Nanobody substitutions against a bacterial acylphosphatase

The target is a bacterial acylphosphatase, a small enzyme that hydrolyzes acyl phosphates. The site is built around the strand residues E76, W77 and L78 and the loop that follows them, including P79, A80, T81 and K83. It also takes in K3, H6, W34 and M46 on other strands, the helix residues E51 and Q55, and M1 at the start of the chain.

Target sequence: MKKCVHLHIQGLVQGVGFRYFVNKSARQHYLGGWVKNLPDGRVEVMAEGEELELQEFVSAMRKGSRFSTVQNVEVEWLPATNKFNHFQIID

The binder is a nanobody of 117 residues, with this starting sequence: QVQLQESGGGLVQPGGSLRLSCAASGSISSLSYMGWYRQAPGKQRELVAAISSSGYIVYADSVKGRFTISRDNAKNTVYLQMNSLKPEDTAVYYCTAGTFDGIEEYWGQGTQVTVSS

This is the structural model for those sequences.
């Protein structure tokens, strides 16, 4: 079943290639959506796809990349919107 | 367990307005979002609008600008204000909610909205 997640990620997650890590992970899980840096130092993600792929994606976000430190991931599930054709990094 | 109770459906002329309400009870602290789906005869159920516990809102393109979702956290109730109603909006409207773990979805019994002259 298709669903959506809205994430806010806290930690050492900007300036370390983290958005590229998110984009790669999202594409590996066949997700549409976007990732962006927030002015307060957090990373915001919107991802849409199959529920099981989203669960794995959220788990990957909690682990982070080798060059980041993820301290917290706030997760909000939402209904699928069917608005996303691909995953992209935005500003 | 969460129970969802819709109200506010009915018959209205094109261009008219209705307000739907959905009250949640039970284990409501587990809910990540509440929202509305609709299903017209012979069609698949489609998302209308949803609001997350943090206040993030999504709308279907077909209702954006005409419908407004809002939430009263003290009453655990969401509202769908439907303005400029069209015959295409005729459907059974279902209140829905999902949990923070992404596993459980709850559904109301539905309320009929009919837009006709």
């Amino acid at each position: 079943m298709k669903k959506c997640v809205h994430l806010h990620i806290q930690g050492l997650v900007q300036g370390v290639g983290f958005r590229y890590f998110v984009n790669k992970s999202a594409r590996q899980h066949y997700l549409g959506g976007w990732v962006k840096n927030l002015p307060d130092g957090r990373v915001e993600v919107m991802a849409e796809g199959e529920e099981l792929e989203l669960q794995e994606f959220v788990s990957a976000m909690r682990k982070g990349s080798r060059f980041s430190t993820v301290q917290n991931v706030e997760v909000e599930w939402l209904p699928a919107t069917n608005k996303f054709n691909h995953f992209q990094i935005i500003d | 367990q969460v129970q969802l109770q819709e109200s506010g459906g009915g018959l209205v002329q094109p261009g008219g307005s209705l307000r739907l309400s959905c009250a949640a009870s039970g284990s409501i602290s587990s809910l990540s979002y509440m929202g509305w789906y609709r299903q017209a005869p012979g069609k698949q159920r489609e998302l209308v609008a949803a609001i997350s516990s943090s206040g993030y809102i999504v709308y279907a393109d077909s209702v954006k600008g005409r419908f407004t979702i809002s939430r009263d956290n003290a009453k655990n109730t969401v509202y769908l204000q439907m303005n400029s109603l069209k015959p295409e909006d005729t459907a059974v409207y279902y209140c829905t909610a999902g949990t923070f773990d992404g596993i459980e979805e709850y559904w109301g019994q539905g309320t009929q909205v009919t837009v006709s002259s």

Residues are numbered sequentially along each chain, not by an antibody scheme. All structures and binding effects described here come from computation, and none is a measurement.

In the starting model, the binder's CDR1 lies against target residues W77 to P79, and its framework residues Y37 and L47 also touch P79. CDR2 hydrogen bonds to the target's E76 and K83 and covers H6, M46 and L78, while CDR3 uses its backbone to bond to K3, Q55 and W77. Each trial makes a substitution in the reference, meaning the best design so far, and is compared with it. The starting design is the first reference.

Trial 1 is S32I in CDR1, which comes out far behind in the prediction. The binder's S32 rests against the target's W77 and hydrogen bonds to its backbone. Isoleucine has no hydroxyl to make that bond and adds branched bulk, so the position probably needs something small and polar. The variant has no reliably modelled binding arrangement, so its new contacts are unknown.

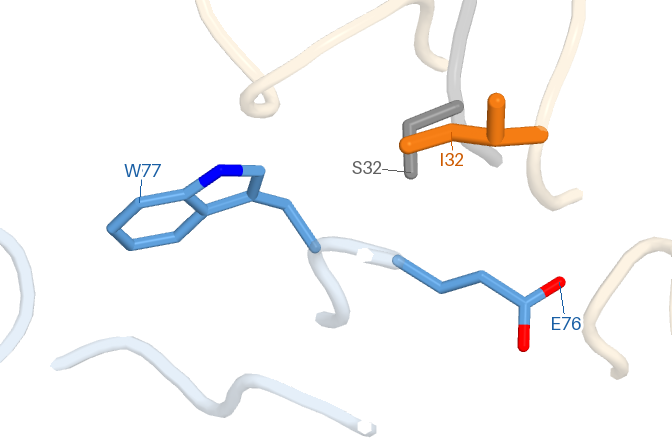
S32I beside target residues E76 and W77, with the old side chain in gray, the new one in orange and the target's residues in blue. In every panel, a dashed line is a polar contact in that particular model; only those that persist from model to model count as bonds in the text.

Trial 2, Y59S in CDR2, is favored by the calculation. Both tyrosine and serine hydrogen bond to the target's K83 through the binder's backbone, so the ring is not needed for that contact. The unchanged bond does not explain the gain. Y59S is carried forward into the reference.

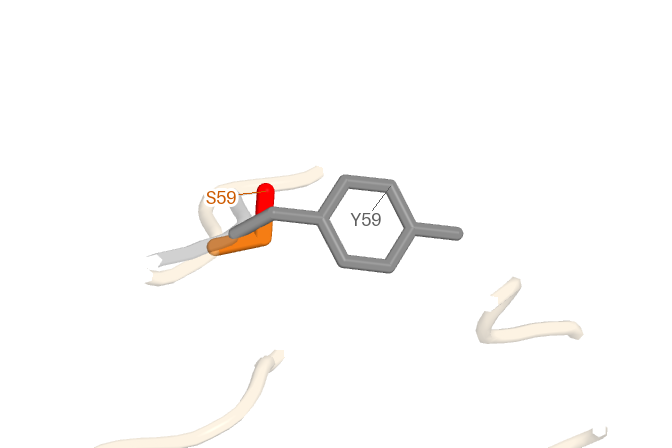
Y59S, with no target residue near enough to be drawn.

In trial 3, the CDR1 substitution Y33F is expected to hurt. The binder's Y33 lies across the target's W77, L78 and P79, at the center of the site. Phenylalanine keeps the ring and drops only the hydroxyl, yet the model can no longer place the binder with confidence. The tyrosine shows no hydrogen bond to the target, so the contacts leave the cause open, though the extra reach or polarity of the hydroxyl may matter.

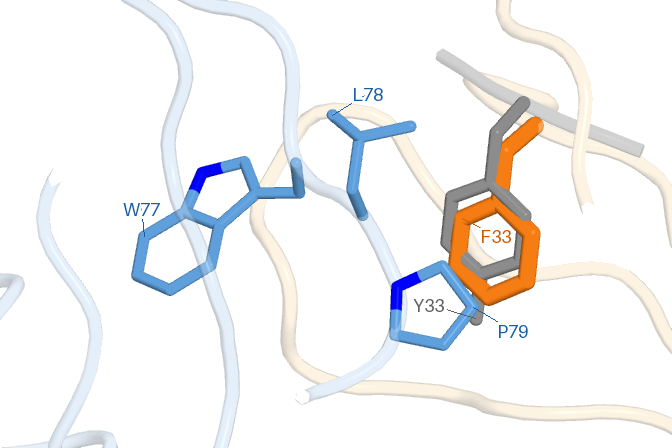
Y33F with target residues W77, L78 and P79.

Trial 4 makes S32R, and this is predicted to destabilize the complex greatly. No dependable binding geometry emerges. Arginine can donate hydrogen bonds, but its donors sit at the end of a long chain, poorly placed to replace the short link from serine to the target's W77 backbone. Together with the isoleucine result, this suggests there is little room here for a larger side chain, polar or not.

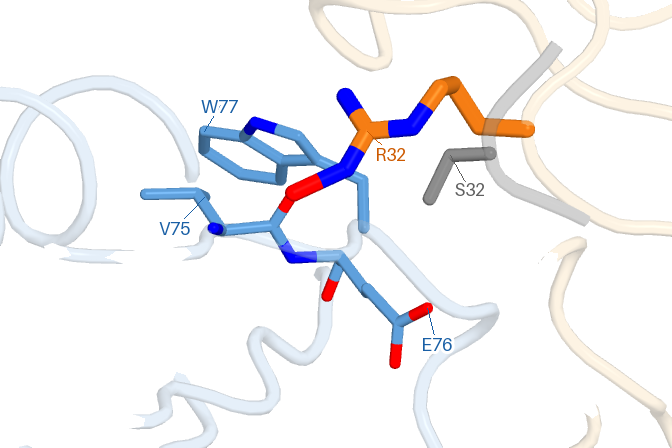
S32R with target residues V75, E76 and W77.

With S53R in CDR2, trial 5 comes out ahead in the prediction. The serine hydrogen bonds to the target's E76, whereas the arginine only grazes it and forms no salt bridge. Elsewhere, the binder's E105 comes into contact with the target's M1. A positive charge near the acidic E76 may be useful even without a direct bond, and the binder's S52 and S54 are there to bond to the carboxylate. S53R joins Y59S in the reference.

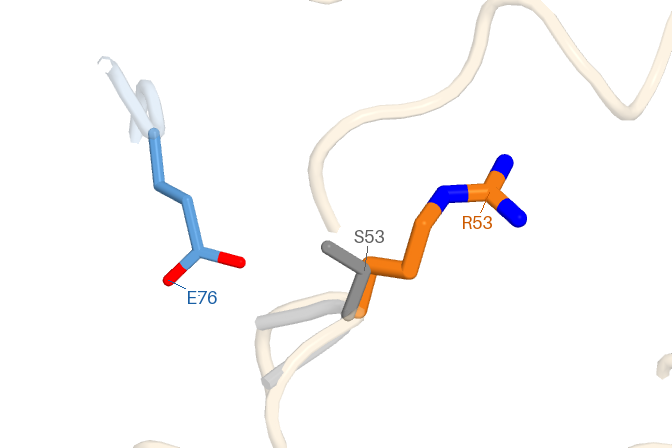
S53R next to target residue E76.

Trial 6 tests Y33L, which the calculation strongly disfavors. The tyrosine's contacts with the target's W77, L78 and P79 give way to a complex too uncertain to interpret. Leucine is hydrophobic but shorter and not flat, so hydrophobicity alone seems insufficient. An aromatic face is generally a good partner for a proline ring such as P79.

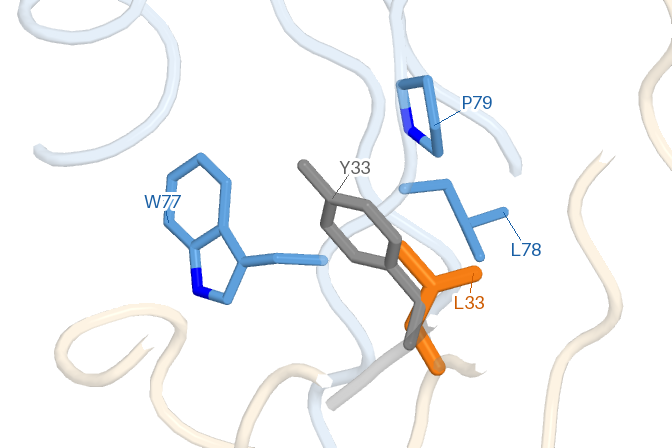
Y33L and target residues W77, L78 and P79.

For trial 7, I103V in CDR3, the prediction is essentially unchanged. The isoleucine makes only glancing contact with the target's K3, E51 and Q55, and valine still brushes K3 and E51. Removing one carbon from such a loosely engaged side chain appears to matter little. The reference keeps I103.

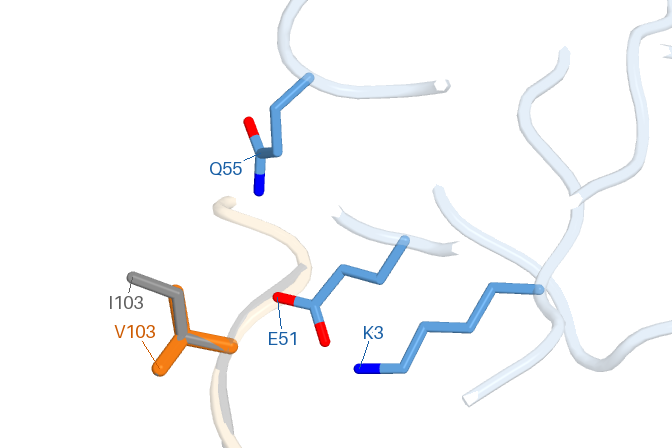
I103V among target residues K3, E51 and Q55.

Trial 8 introduces Y56E in CDR2 and is expected to hurt a great deal. The tyrosine covers the target's H6, M46 and L78, while glutamate retains only H6. The binder's S32 also loses its close fit against W77, and its E105 leaves M1. The likely problem is that a broad ring on a largely nonpolar patch is replaced by a smaller, charged group, which also brings negative charge toward the target's E76.

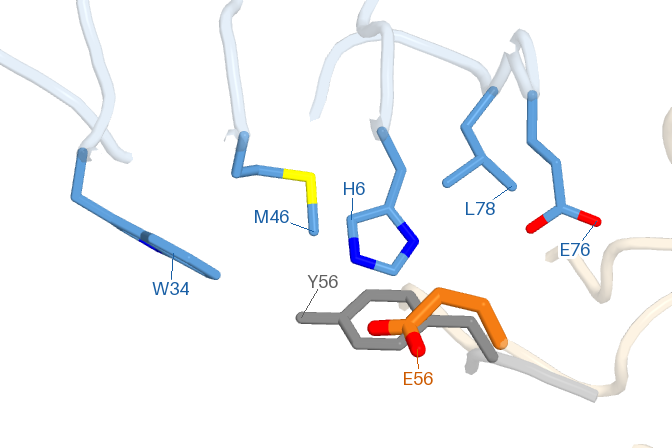
Y56E with target residues H6, W34, M46, E76 and L78.

R53G, in trial 9, falls behind the reference in the prediction. Like arginine, glycine has only marginal contact with the target's E76, but the binder's S32 no longer nestles against W77 and its E105 loses M1. Glycine removes the positive charge and makes the loop more flexible, and either could contribute. Since arginine is preferred to both serine and glycine, a benefit from charge is plausible, although not established.

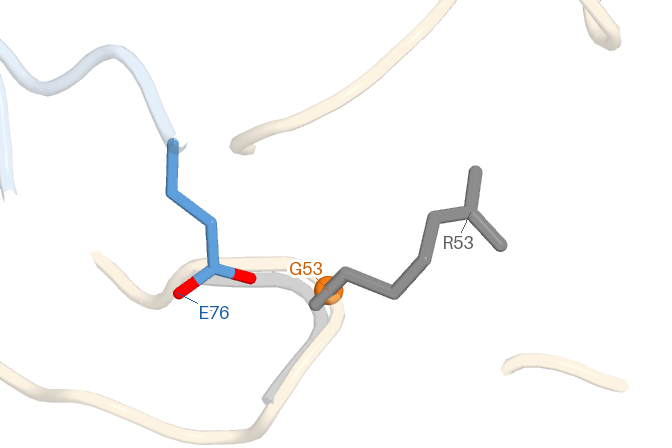
R53G beside target residue E76.

Trial 10, G102A in CDR3, is predicted to destabilize the complex. The glycine makes a backbone hydrogen bond to the target's K3. Alanine touches E51 and W77 instead, and that bond disappears, along with the backbone bond from the binder's D101 to Q55 and the close fit of its S32 against W77. Even a methyl group seems enough to shift the loop away from its hydrogen bonding partners.

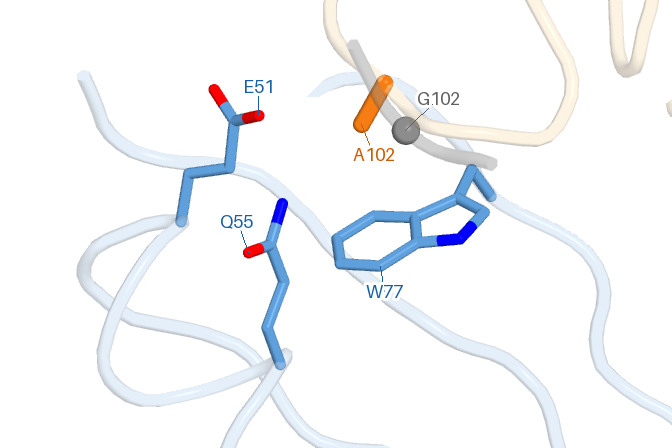
G102A with target residues E51, Q55 and W77.

In trial 11, Y33V is heavily disfavored by the calculation, and the binder's position on the target becomes uncertain. Valine is short and branches close to the backbone, so it probably cannot span the surface that tyrosine covers on the target's W77, L78 and P79. This agrees with the leucine result.

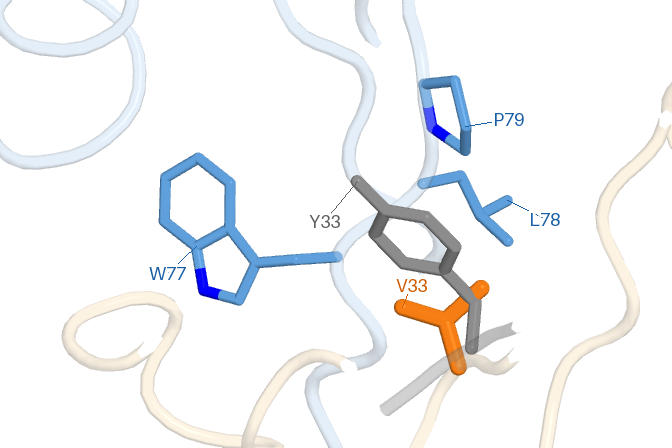
Y33V near target residues W77, L78 and P79.

Trial 12 is G102F, which is expected to hurt. Phenylalanine lies against the target's E51 and W77, as alanine does, and again the backbone bonds from binder position 102 to K3 and from D101 to Q55 are lost. The contact between the binder's E105 and the target's M1 goes too. Small and large side chains thus disrupt the same bonds, suggesting that glycine lets the loop take a shape or closeness that added nonpolar contact cannot make up for.

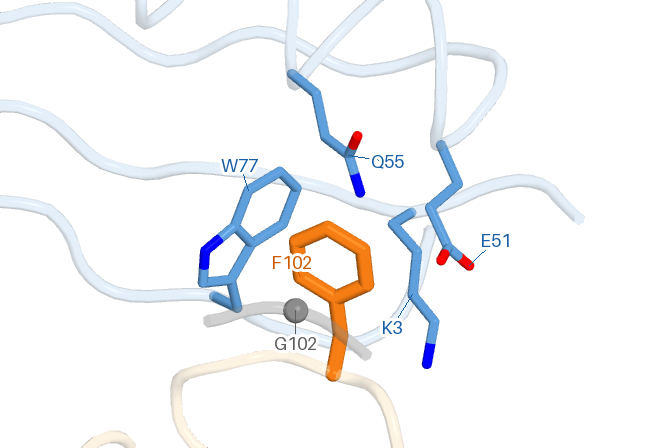
G102F with target residues K3, E51, Q55 and W77.

Y33W, in trial 13, comes out about level with the reference in the prediction. Tryptophan keeps the contacts with the target's L78 and P79 but gives up W77. The binder's S32 also loses its snug contact with W77 and its E105 parts from M1, so those contacts are apparently not decisive in themselves. Like tyrosine, tryptophan is a large aromatic with a polar group, which may be why it serves where phenylalanine and the aliphatic residues fall short. The reference retains Y33.

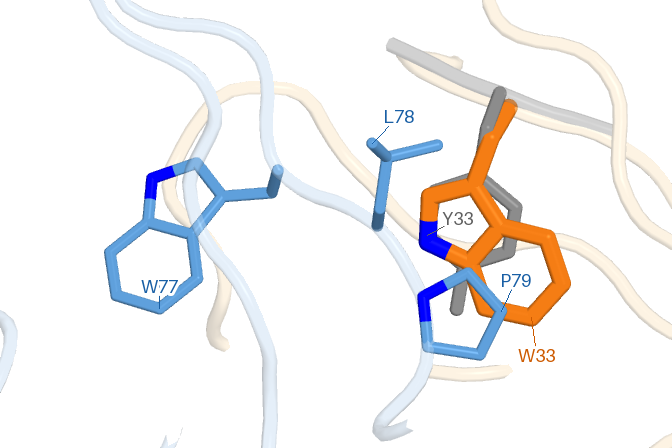
Y33W against target residues W77, L78 and P79.

Trial 14 makes Y33R and lands far behind in the prediction, without a trustworthy model of the complex. Arginine is long and polar, but it is flexible and charged, and the target's W77, L78 and P79 offer no acidic partner. Size and polarity without an aromatic ring do not appear to be enough.

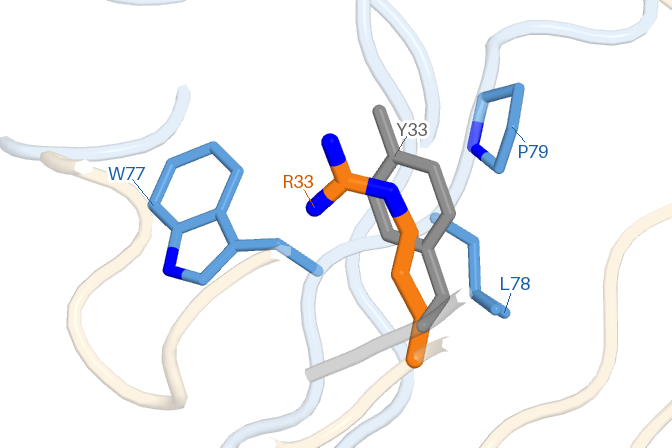
Y33R with target residues W77, L78 and P79.

In trial 15, A50S in CDR2 is predicted to be strongly destabilizing. The alanine's methyl group sits against the target's P79, which the binder's Y33, Y37 and L47 also surround. With serine, the model does not settle on a credible binding mode. A plausible reason is that the added hydroxyl is shut into a tight nonpolar space with nothing to bond to.

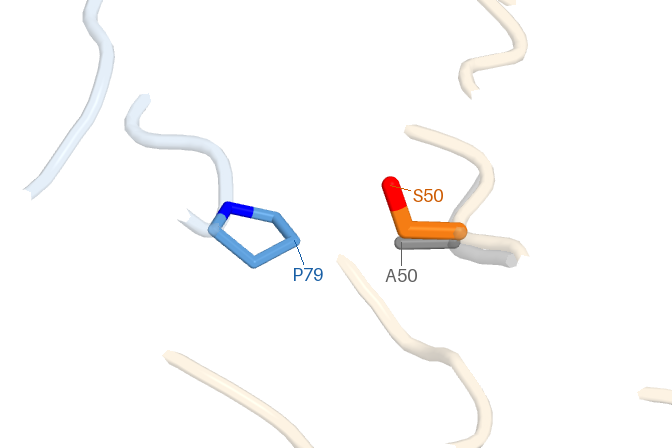
A50S next to target residue P79.

Trial 16, F100V in CDR3, is expected to help. Either residue hydrogen bonds to the target's W77 through the binder's backbone, so the ring is dispensable for that contact. With valine, the binder's I103 gains a backbone hydrogen bond to the target's K3. The smaller side chain may allow CDR3 to settle more closely against the target. F100V is carried forward.

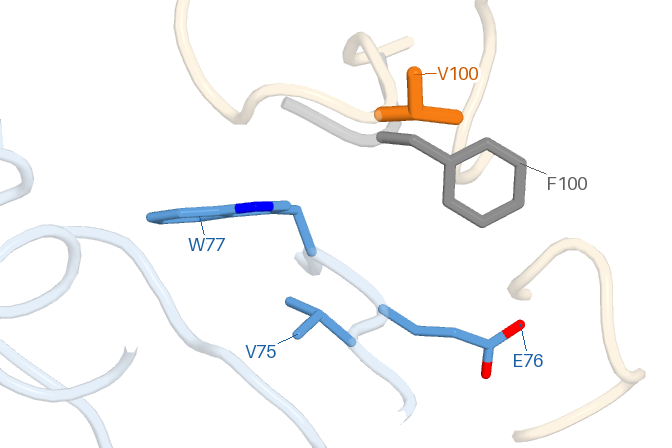
F100V with target residues V75, E76 and W77.

The best design overall is S53R/Y59S/F100V, which comes out far ahead of the starting design in the prediction and has a confidently modelled interface. Its sequence is: QVQLQESGGGLVQPGGSLRLSCAASGSISSLSYMGWYRQAPGKQRELVAAISRSGYIVSADSVKGRFTISRDNAKNTVYLQMNSLKPEDTAVYYCTAGTVDGIEEYWGQGTQVTVSS

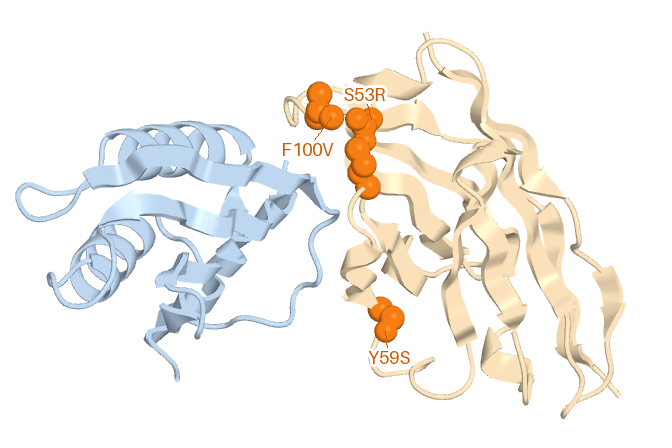
The whole final complex, with the target in pale blue, the binder in pale orange and the side chains that differ from the start as orange spheres.

Against this target, the predictions favor a binder that encloses P79 and covers the neighboring nonpolar surface. That calls for tyrosine or tryptophan at binder position 33, a small nonpolar alanine at 50, and tyrosine at 56 over the target's H6, M46 and L78. The small hydroxyl side chain of the binder's S32 suits the backbone of W77. Its S52 and S54 bond to E76 and its D61 pairs with K83, though these positions are untested.

In CDR3 the predictions favor backbone hydrogen bonds to the target's K3, Q55 and W77, with glycine at 102, valine over phenylalanine at 100, and either isoleucine or valine at 103. In CDR2 they prefer arginine at 53, near E76, and serine over tyrosine at 59. They disfavor bulk at 32, phenylalanine or nonaromatic residues at 33, a hydroxyl at 50, glycine at 53, an acidic residue at 56 and an added side chain at 102.